User: A tyrosine sits among arginines on a helix of my target, a Sigma 54 modulation/S30EA-like ribosomal protein. How does my 65-residue minibinder meet it?

Target: MPTIEVEVRGEMPPDSAEYARTMVLAVARHARESVLSARVRLTQGRDPKAERSVVARATMDVNGRPARARVAAETTHEAIDLLRNRLDYRLARLEHWRLWPGSMSADPYEQRPGQPKP

Starting binder: MTWQEEILARLREVQKTGDAKEMFAIEDELLEVSEEEYERNQEFFYEASGLLNRVQARYFAAAAQ

Co-folded model of the target and the binder:
Amino acid sequence: MPTIEVEVRGEMPPDSAEYARTMVLAVARHARESVLSARVRLTQGRDPKAERSVVARATMDVNGRPARARVAAETTHEAIDLLRNRLDYRLARLEHWRLWPGSMSADPYEQRPGQPKP
Amino acid sequence: MTWQEEILARLREVQKTGDAKEMFAIEDELLEVSEEEYERNQEFFYEASGLLNRVQARYFAAAAQ
């Protein structure tokens, strides 16, 4: 099991740290290599005018290689859900994403033509 | 065009093309932004994150098939 640290900055639902820990465990379940540690920071912004003031960031140590993500959302749970999706994609990139079950094993966009921007 | 407007335009284009390589490149650029700059530009980063999440959700769903 990875060493999991969750830091909460600001006023948040009382289950925020537990929800974040559950998110890390779900991400680690998909990893091919050992997730040695994870650090998650959940920050409620101090600007009351900001609609989307919850920032979630994470760094995972995947067998010595970092997987990082940062998101912003309206609520803590939304931020954690988005963070999970980001971390899943970062792990897939680190761990040869072409090996995802049922994925495009040979990325058909690898040969993407250099479509010019207008 | 500002860097922020460029990022959003690139994200909208990736939504159309599904270019995973470009999607990851954009994410890398966003992650290099300092915490201070992120906090000063929260609305932009929220919008950029939302677009990026929609693209990633489509890519993830396709990968699950």

Advisor: That is target Tyr89, which lies against binder Phe24, Gln56 and Phe60. Nearby, binder Glu27 and Asp28 pair with the helix's arginines, while binder Glu35, Tyr38 and Tyr46 face the target's strands. All structures and outcomes here are computed rather than measured, with each effect drawn from comparing how predicted interfaces are rated.

User: What does p.Asp28Glu do in the binder's second helix?

Advisor: The mutant is about as likely to bind, by the model. Asp28 forms salt bridges with target Arg90 and Arg93, whereas the longer glutamate keeps only Arg90 in a shifted pose. Preserving the charge may be enough. The starting sequence remains the working design.

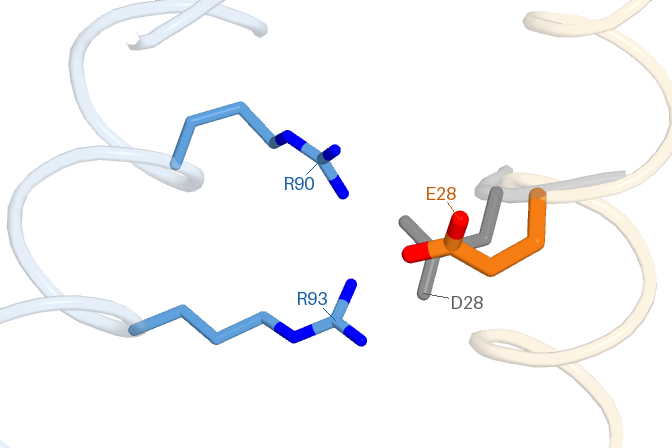
Binder p.Asp28Glu beside target Arg90 and Arg93, with the old side chain gray, the new one orange and target residues blue. The close-ups each come from a single predicted structure, whose polar contacts are dashed; the text goes by what most predictions agree on, which may be fewer bonds.

User: And p.Ala63Leu, late in the fourth helix?

Advisor: Predicted binding is essentially unchanged. Ala63 only grazes target Ser103, and leucine finds no lasting partner, although the binder shifts and adds packing elsewhere against target Arg70, Arg86 and Arg90. The position seems peripheral, and alanine stays.

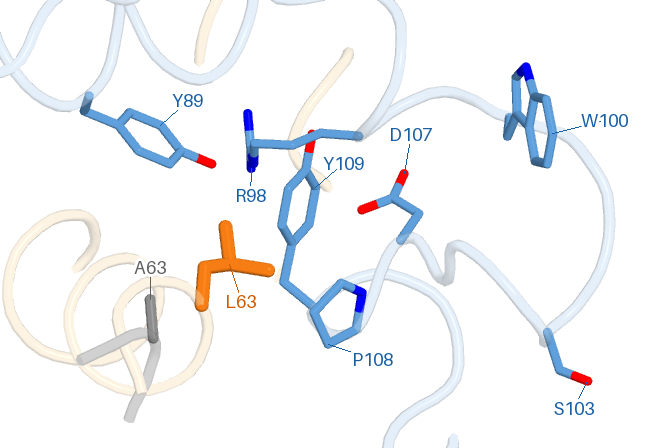
Binder p.Ala63Leu with target Trp100, Ser103 and Tyr109.

User: What about p.Tyr38Phe in the third helix?

Advisor: The model finds binding neither more nor less likely. Removing the hydroxyl removes a hydrogen bond to the backbone of target Ala72, but the ring still rests on Val55, Arg70 and Ala72, adding Val71 as the pose adjusts. The ring probably matters more than its hydroxyl. Tyr38 is kept.

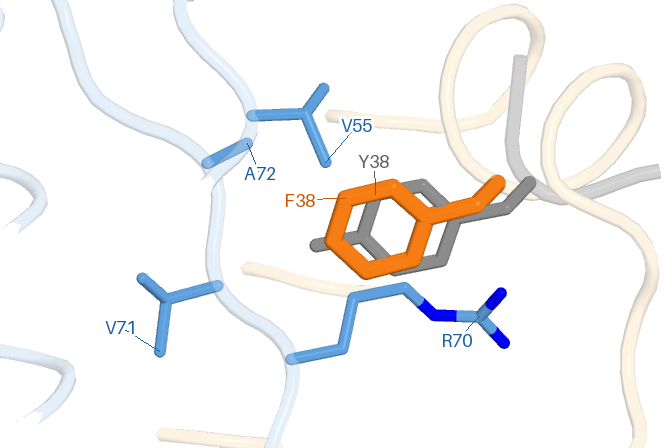
Binder p.Tyr38Phe with target Val55, Arg70, Val71 and Ala72.

User: In the same helix, how does p.Glu35Tyr fare?

Advisor: This mutant is less likely to bind, by the model, and is set aside. Glu35 forms salt bridges with target Arg57 and Arg70, which a neutral ring cannot do. Lost charge is a plausible cause, but the mutant cannot be placed reliably, so its contacts are unknown.

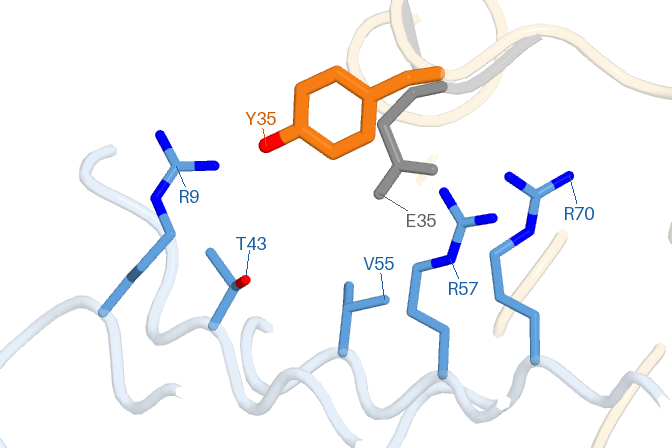
Binder p.Glu35Tyr laid onto the earlier pose, near target Arg57 and Arg70.

User: Suppose p.Asn53Leu, p.Gln56Trp and p.Gln65His come together.

Advisor: Binding becomes less likely in the model. Binder Asn53 and Gln56, in the fourth helix, hydrogen-bond to target Arg86, while the terminal Gln65 has no stable partner. Larger, greasier side chains may suit that arginine poorly, but the mutant's pose is uncertain and no single replacement can be blamed. None is kept.

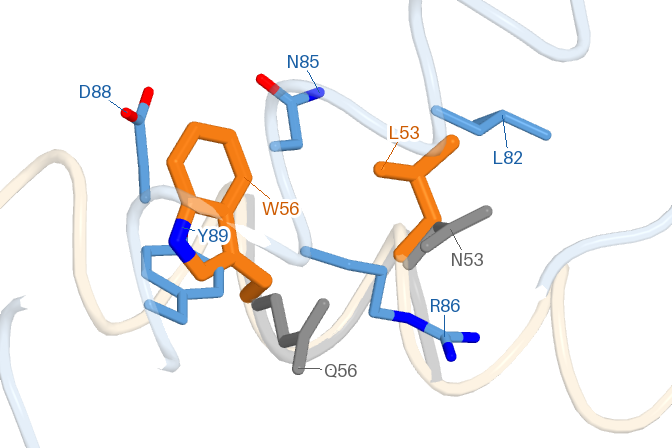
Binder p.Gln56Trp and p.Asn53Leu laid onto the earlier pose, near target Asn85, Arg86 and Tyr89.

User: What about p.Val33Leu, p.Asn53Tyr and p.Ala57Val?

Advisor: That combination is also predicted to be less likely to bind. In the working design, the backbone of loop residue Val33 hydrogen-bonds to target Arg70, Asn53 bonds to target Arg86, and Ala57 brushes target Tyr89. Each replacement adds bulk, so crowding is possible, though no dependable pose shows it. The working design stands.

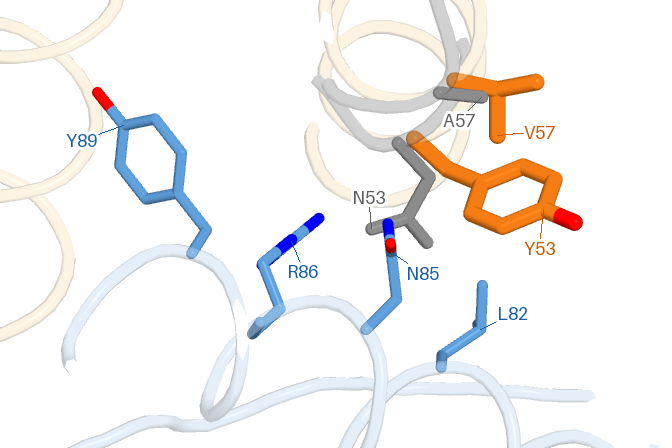
Binder p.Asn53Tyr and p.Ala57Val with target Leu82, Asn85, Arg86 and Tyr89.

User: And p.Asn53Asp alone?

Advisor: By the model, this mutant is more likely to bind. The binder shifts, and position 53 trades its hydrogen bond with target Arg86 for packing against Leu82. That trade hardly explains the gain, but adding negative charge without bulk may suit such an arginine-rich surface. Asp53 enters the working design.

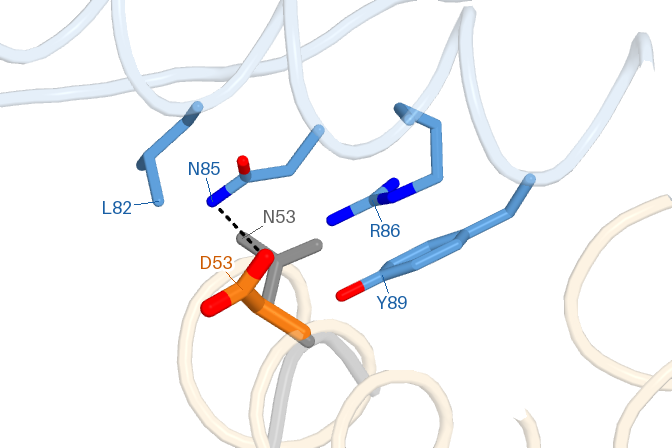
Binder p.Asn53Asp near target Leu82, Asn85 and Arg86, with the old binder laid onto the new pose.

User: What does p.Phe24Tyr do in the second helix?

Advisor: It lowers the predicted likelihood of binding, so the working design is unchanged. Both rings lie against target Arg93, and the contacts offer no explanation for the difference.

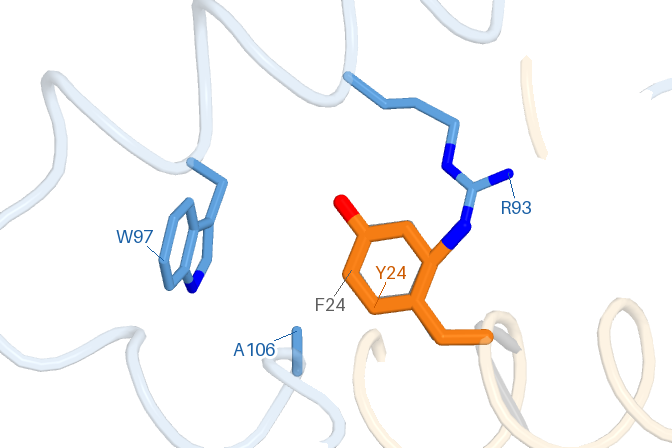
Binder p.Phe24Tyr near target Arg93, Trp97 and Ala106, with the old binder laid onto the new pose.

User: And p.Phe24Tyr together with p.Glu27Asp and p.Tyr38Trp?

Advisor: Together they make binding more likely, by the model. In a shifted pose, Tyr24 keeps target Arg93, packs against Tyr89 and hydrogen-bonds to that tyrosine's backbone. The shorter Asp27 pairs with target Arg86 and Arg90, where Glu27 pairs with Arg90 and Arg93. Trp38 covers target Val55 and Arg70 as tyrosine does. Since Tyr24 alone is unfavorable, its effect seems to depend on its companions, and no one replacement earns the credit. All three join the working design.

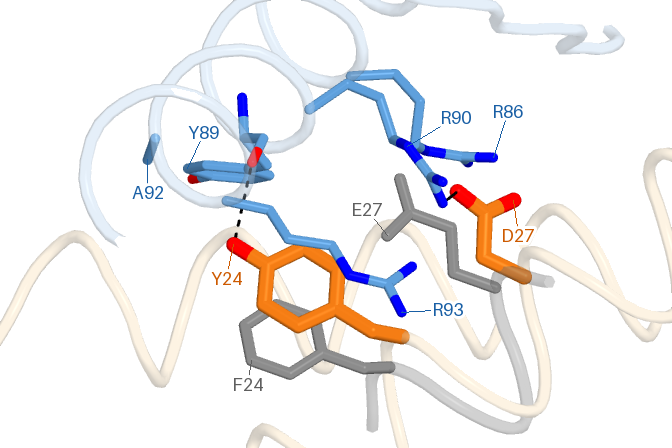
Binder p.Phe24Tyr and p.Glu27Asp with target Arg86, Tyr89, Arg90 and Arg93.

User: How about p.Phe60Met in the fourth helix?

Advisor: The mutant is far less likely to bind, by the model. Methionine still touches target Tyr89, but the binder moves and its Tyr24 loses the hydrogen bond to that residue's backbone. A flexible chain may brace this region less well than a flat ring. Phe60 stays.

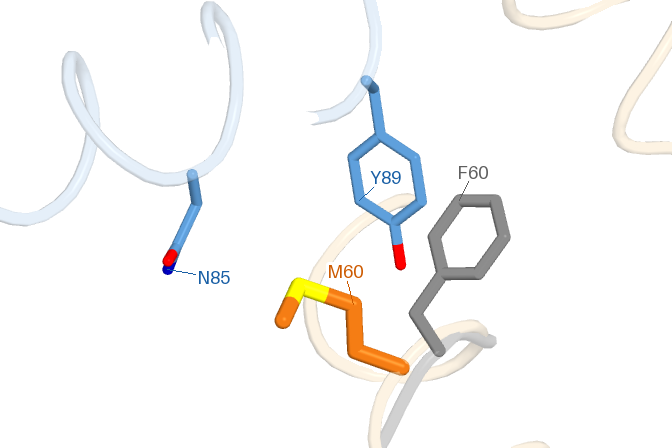
Binder p.Phe60Met near target Asn85 and Tyr89, with the old binder laid onto the new pose.

User: And p.Phe60Leu?

Advisor: Here too, predicted binding is far less likely. Leucine reaches target Asn85 and Asp88 as well as Tyr89, and binder Tyr24 gains packing against target Trp97. Yet the shifted pose again lacks the bond from Tyr24 to the Tyr89 backbone. Both mutants suggest that hydrophobicity cannot substitute for the shape of phenylalanine, which is retained.

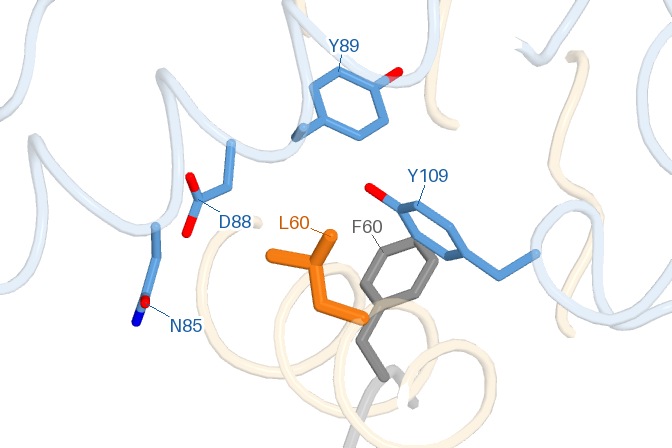
Binder p.Phe60Leu with target Asn85, Asp88, Tyr89 and Tyr109.

User: What happens with p.Glu35Gln?

Advisor: The model makes this mutant less likely to bind. In the current pose, Glu35 forms salt bridges with target Arg41 and Arg57. Glutamine, similar in size but neutral, instead hydrogen-bonds to target Arg70 as the binder moves. Like the tyrosine replacement, this points to a need for charge, and Glu35 remains.

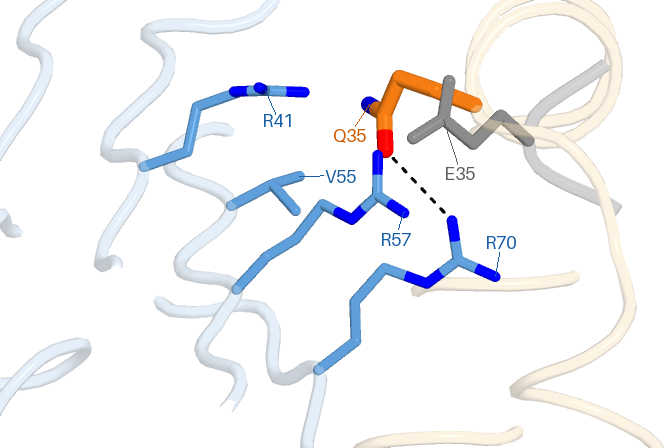
Binder p.Glu35Gln with target Arg41, Arg57 and Arg70.

User: What about p.Ser49Asn in the fourth helix?

Advisor: Binding is predicted to be less likely. Ser49 lightly touches target Arg70, Val71, Ala72 and Arg86. Asparagine makes a hydrogen bond to Arg86, but the pose changes, perhaps because there is little room between the target's strand and helix. Serine stays.

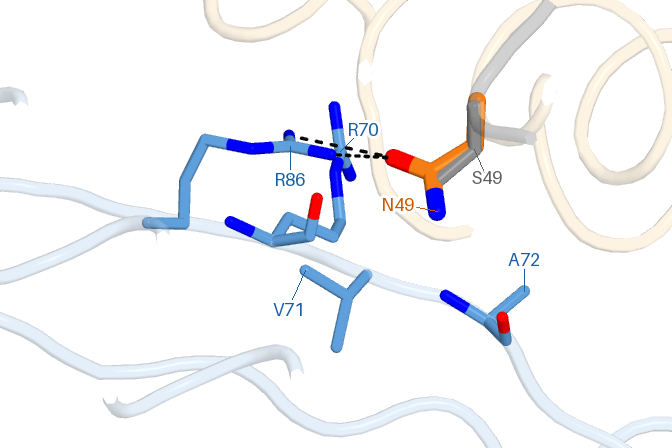
Binder p.Ser49Asn with target Arg70, Val71, Ala72 and Arg86.

User: One helical turn earlier, what does p.Tyr46Ile do?

Advisor: This mutant is far more likely to bind, by the model. Tyr46 lies against target Arg52 and Ala72 and bonds to the Arg52 backbone, whereas isoleucine settles along Ala72, Ala73 and Glu74. As the binder repositions, its Trp38 reaches target Val71, its Glu39 forms a salt bridge with target Arg46, and its Gln42 hydrogen-bonds to target Ser53. Binder Leu30 gives up a backbone bond to target Arg70, and binder Asp53 a salt bridge to target Arg86. The compact, branched side chain probably lets the binder sit better on the strands. Ile46 joins the working design.

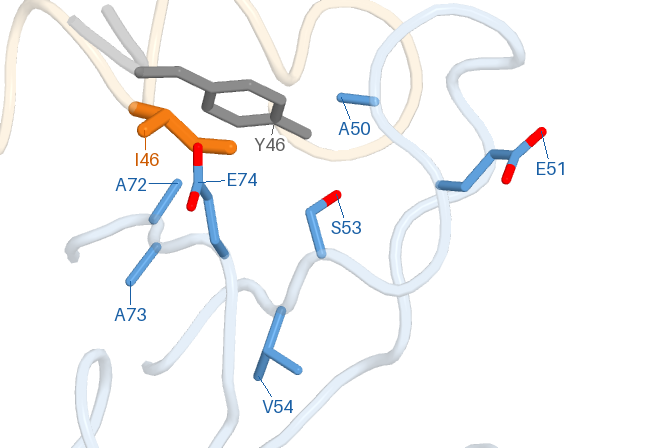
Binder p.Tyr46Ile with target Ser53, Ala72, Ala73 and Glu74.

User: From there, how does p.Ser49Gln fare?

Advisor: Its modelled likelihood of binding falls steeply. Ser49 now packs against target Val71, hydrogen-bonds to the Ala72 backbone, and bonds through its own backbone to Arg86. Glutamine bonds to the target's Arg70 backbone instead. The displaced binder gains a contact from Ile46 to target Arg52, but its Tyr24 loses the bond to target Tyr89, its Trp38 leaves target Ala72, and its Glu39 loses the bridge to target Arg46. As with asparagine, size is the likely problem, and Ser49 is kept.

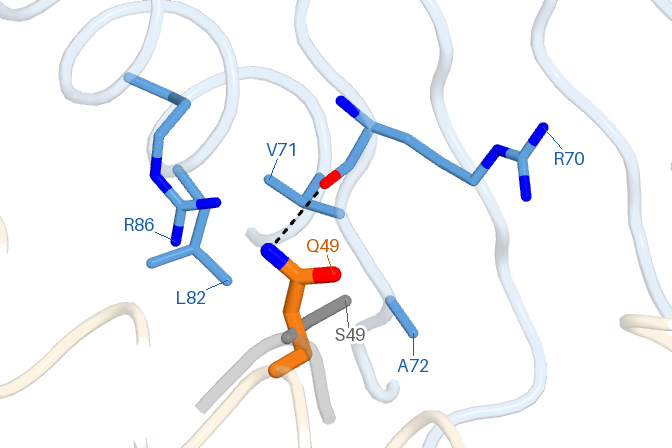
Binder p.Ser49Gln with target Arg70, Val71, Ala72 and Arg86.

User: What about p.Ala20Ser, p.Glu35Asp and p.Ile46Tyr together?

Advisor: They leave the binder less likely to bind, by the model. Position 20, in the second helix, skims target Tyr89 either way, with serine also brushing Tyr109. Asp35 pairs with target Arg41, Arg57 and Arg70, where Glu35 now pairs with Arg9 and Arg41. Tyr46 returns to target Arg52, leaving Ala73 and Glu74. Binder Leu30 and Asp53 regain their earlier bonds, but Trp38 comes off target Val71 and Ala72, and Glu39 loses target Arg46. The earlier single replacement at 46 makes tyrosine the main suspect, while the other two are not tested alone. None is adopted.

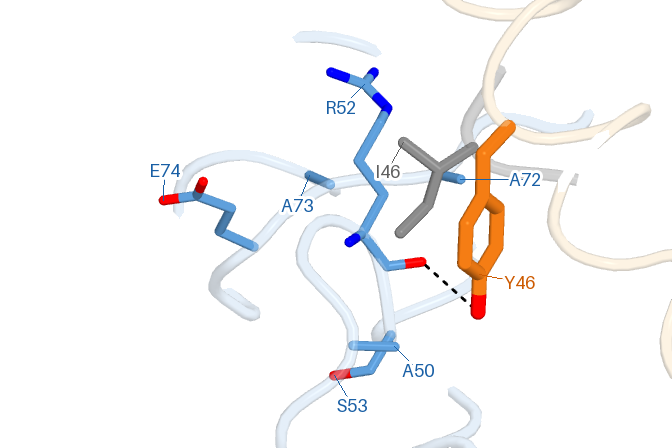
Binder p.Ile46Tyr with target Arg52, Ala72, Ala73 and Glu74.

User: Which design comes out best overall?

Advisor: The working design carrying p.Phe24Tyr, p.Glu27Asp, p.Tyr38Trp, p.Tyr46Ile and p.Asn53Asp. By the model, it is far more likely to bind than the start, and its interface is confidently predicted.

Final binder: MTWQEEILARLREVQKTGDAKEMYAIDDELLEVSEEEWERNQEFFIEASGLLDRVQARYFAAAAQ

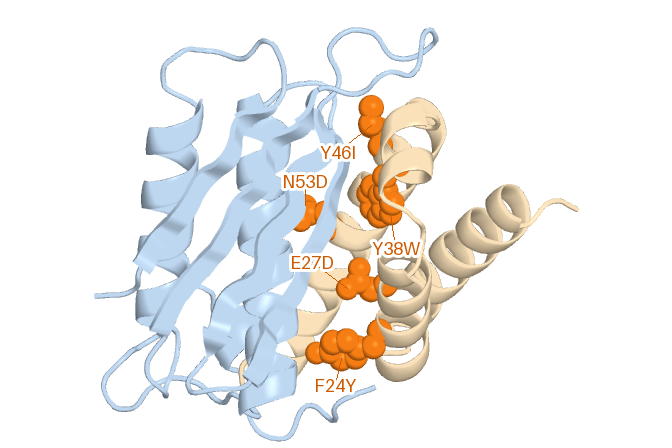
The whole final complex, with the target pale blue, the binder pale orange and side chains that differ from the start as orange spheres.

User: So what does this target want from a binder?

Advisor: The predictions favor aromatic rings around target Tyr89: phenylalanine at binder position 60, and tyrosine at 24 when accompanied by Asp27 and Trp38. They also favor acids facing the arginines, with binder Asp27 and Asp28 along target Arg86, Arg90 and Arg93, binder Glu35 at target Arg9 and Arg41, and binder Glu39 at target Arg46. Aspartate is preferred to asparagine at binder position 53, where it finally meets target Leu82 and Asn85.

Against the target's strands, the favored binder has an aromatic residue at 38, a compact isoleucine at 46 and a small serine at 49. The predictions argue against neutralizing position 35, restoring tyrosine at 46, putting longer amides at 49, or exchanging the ring at 60 for methionine or leucine. Added bulk around 53 also looks unfavorable, though that evidence comes only from combined replacements.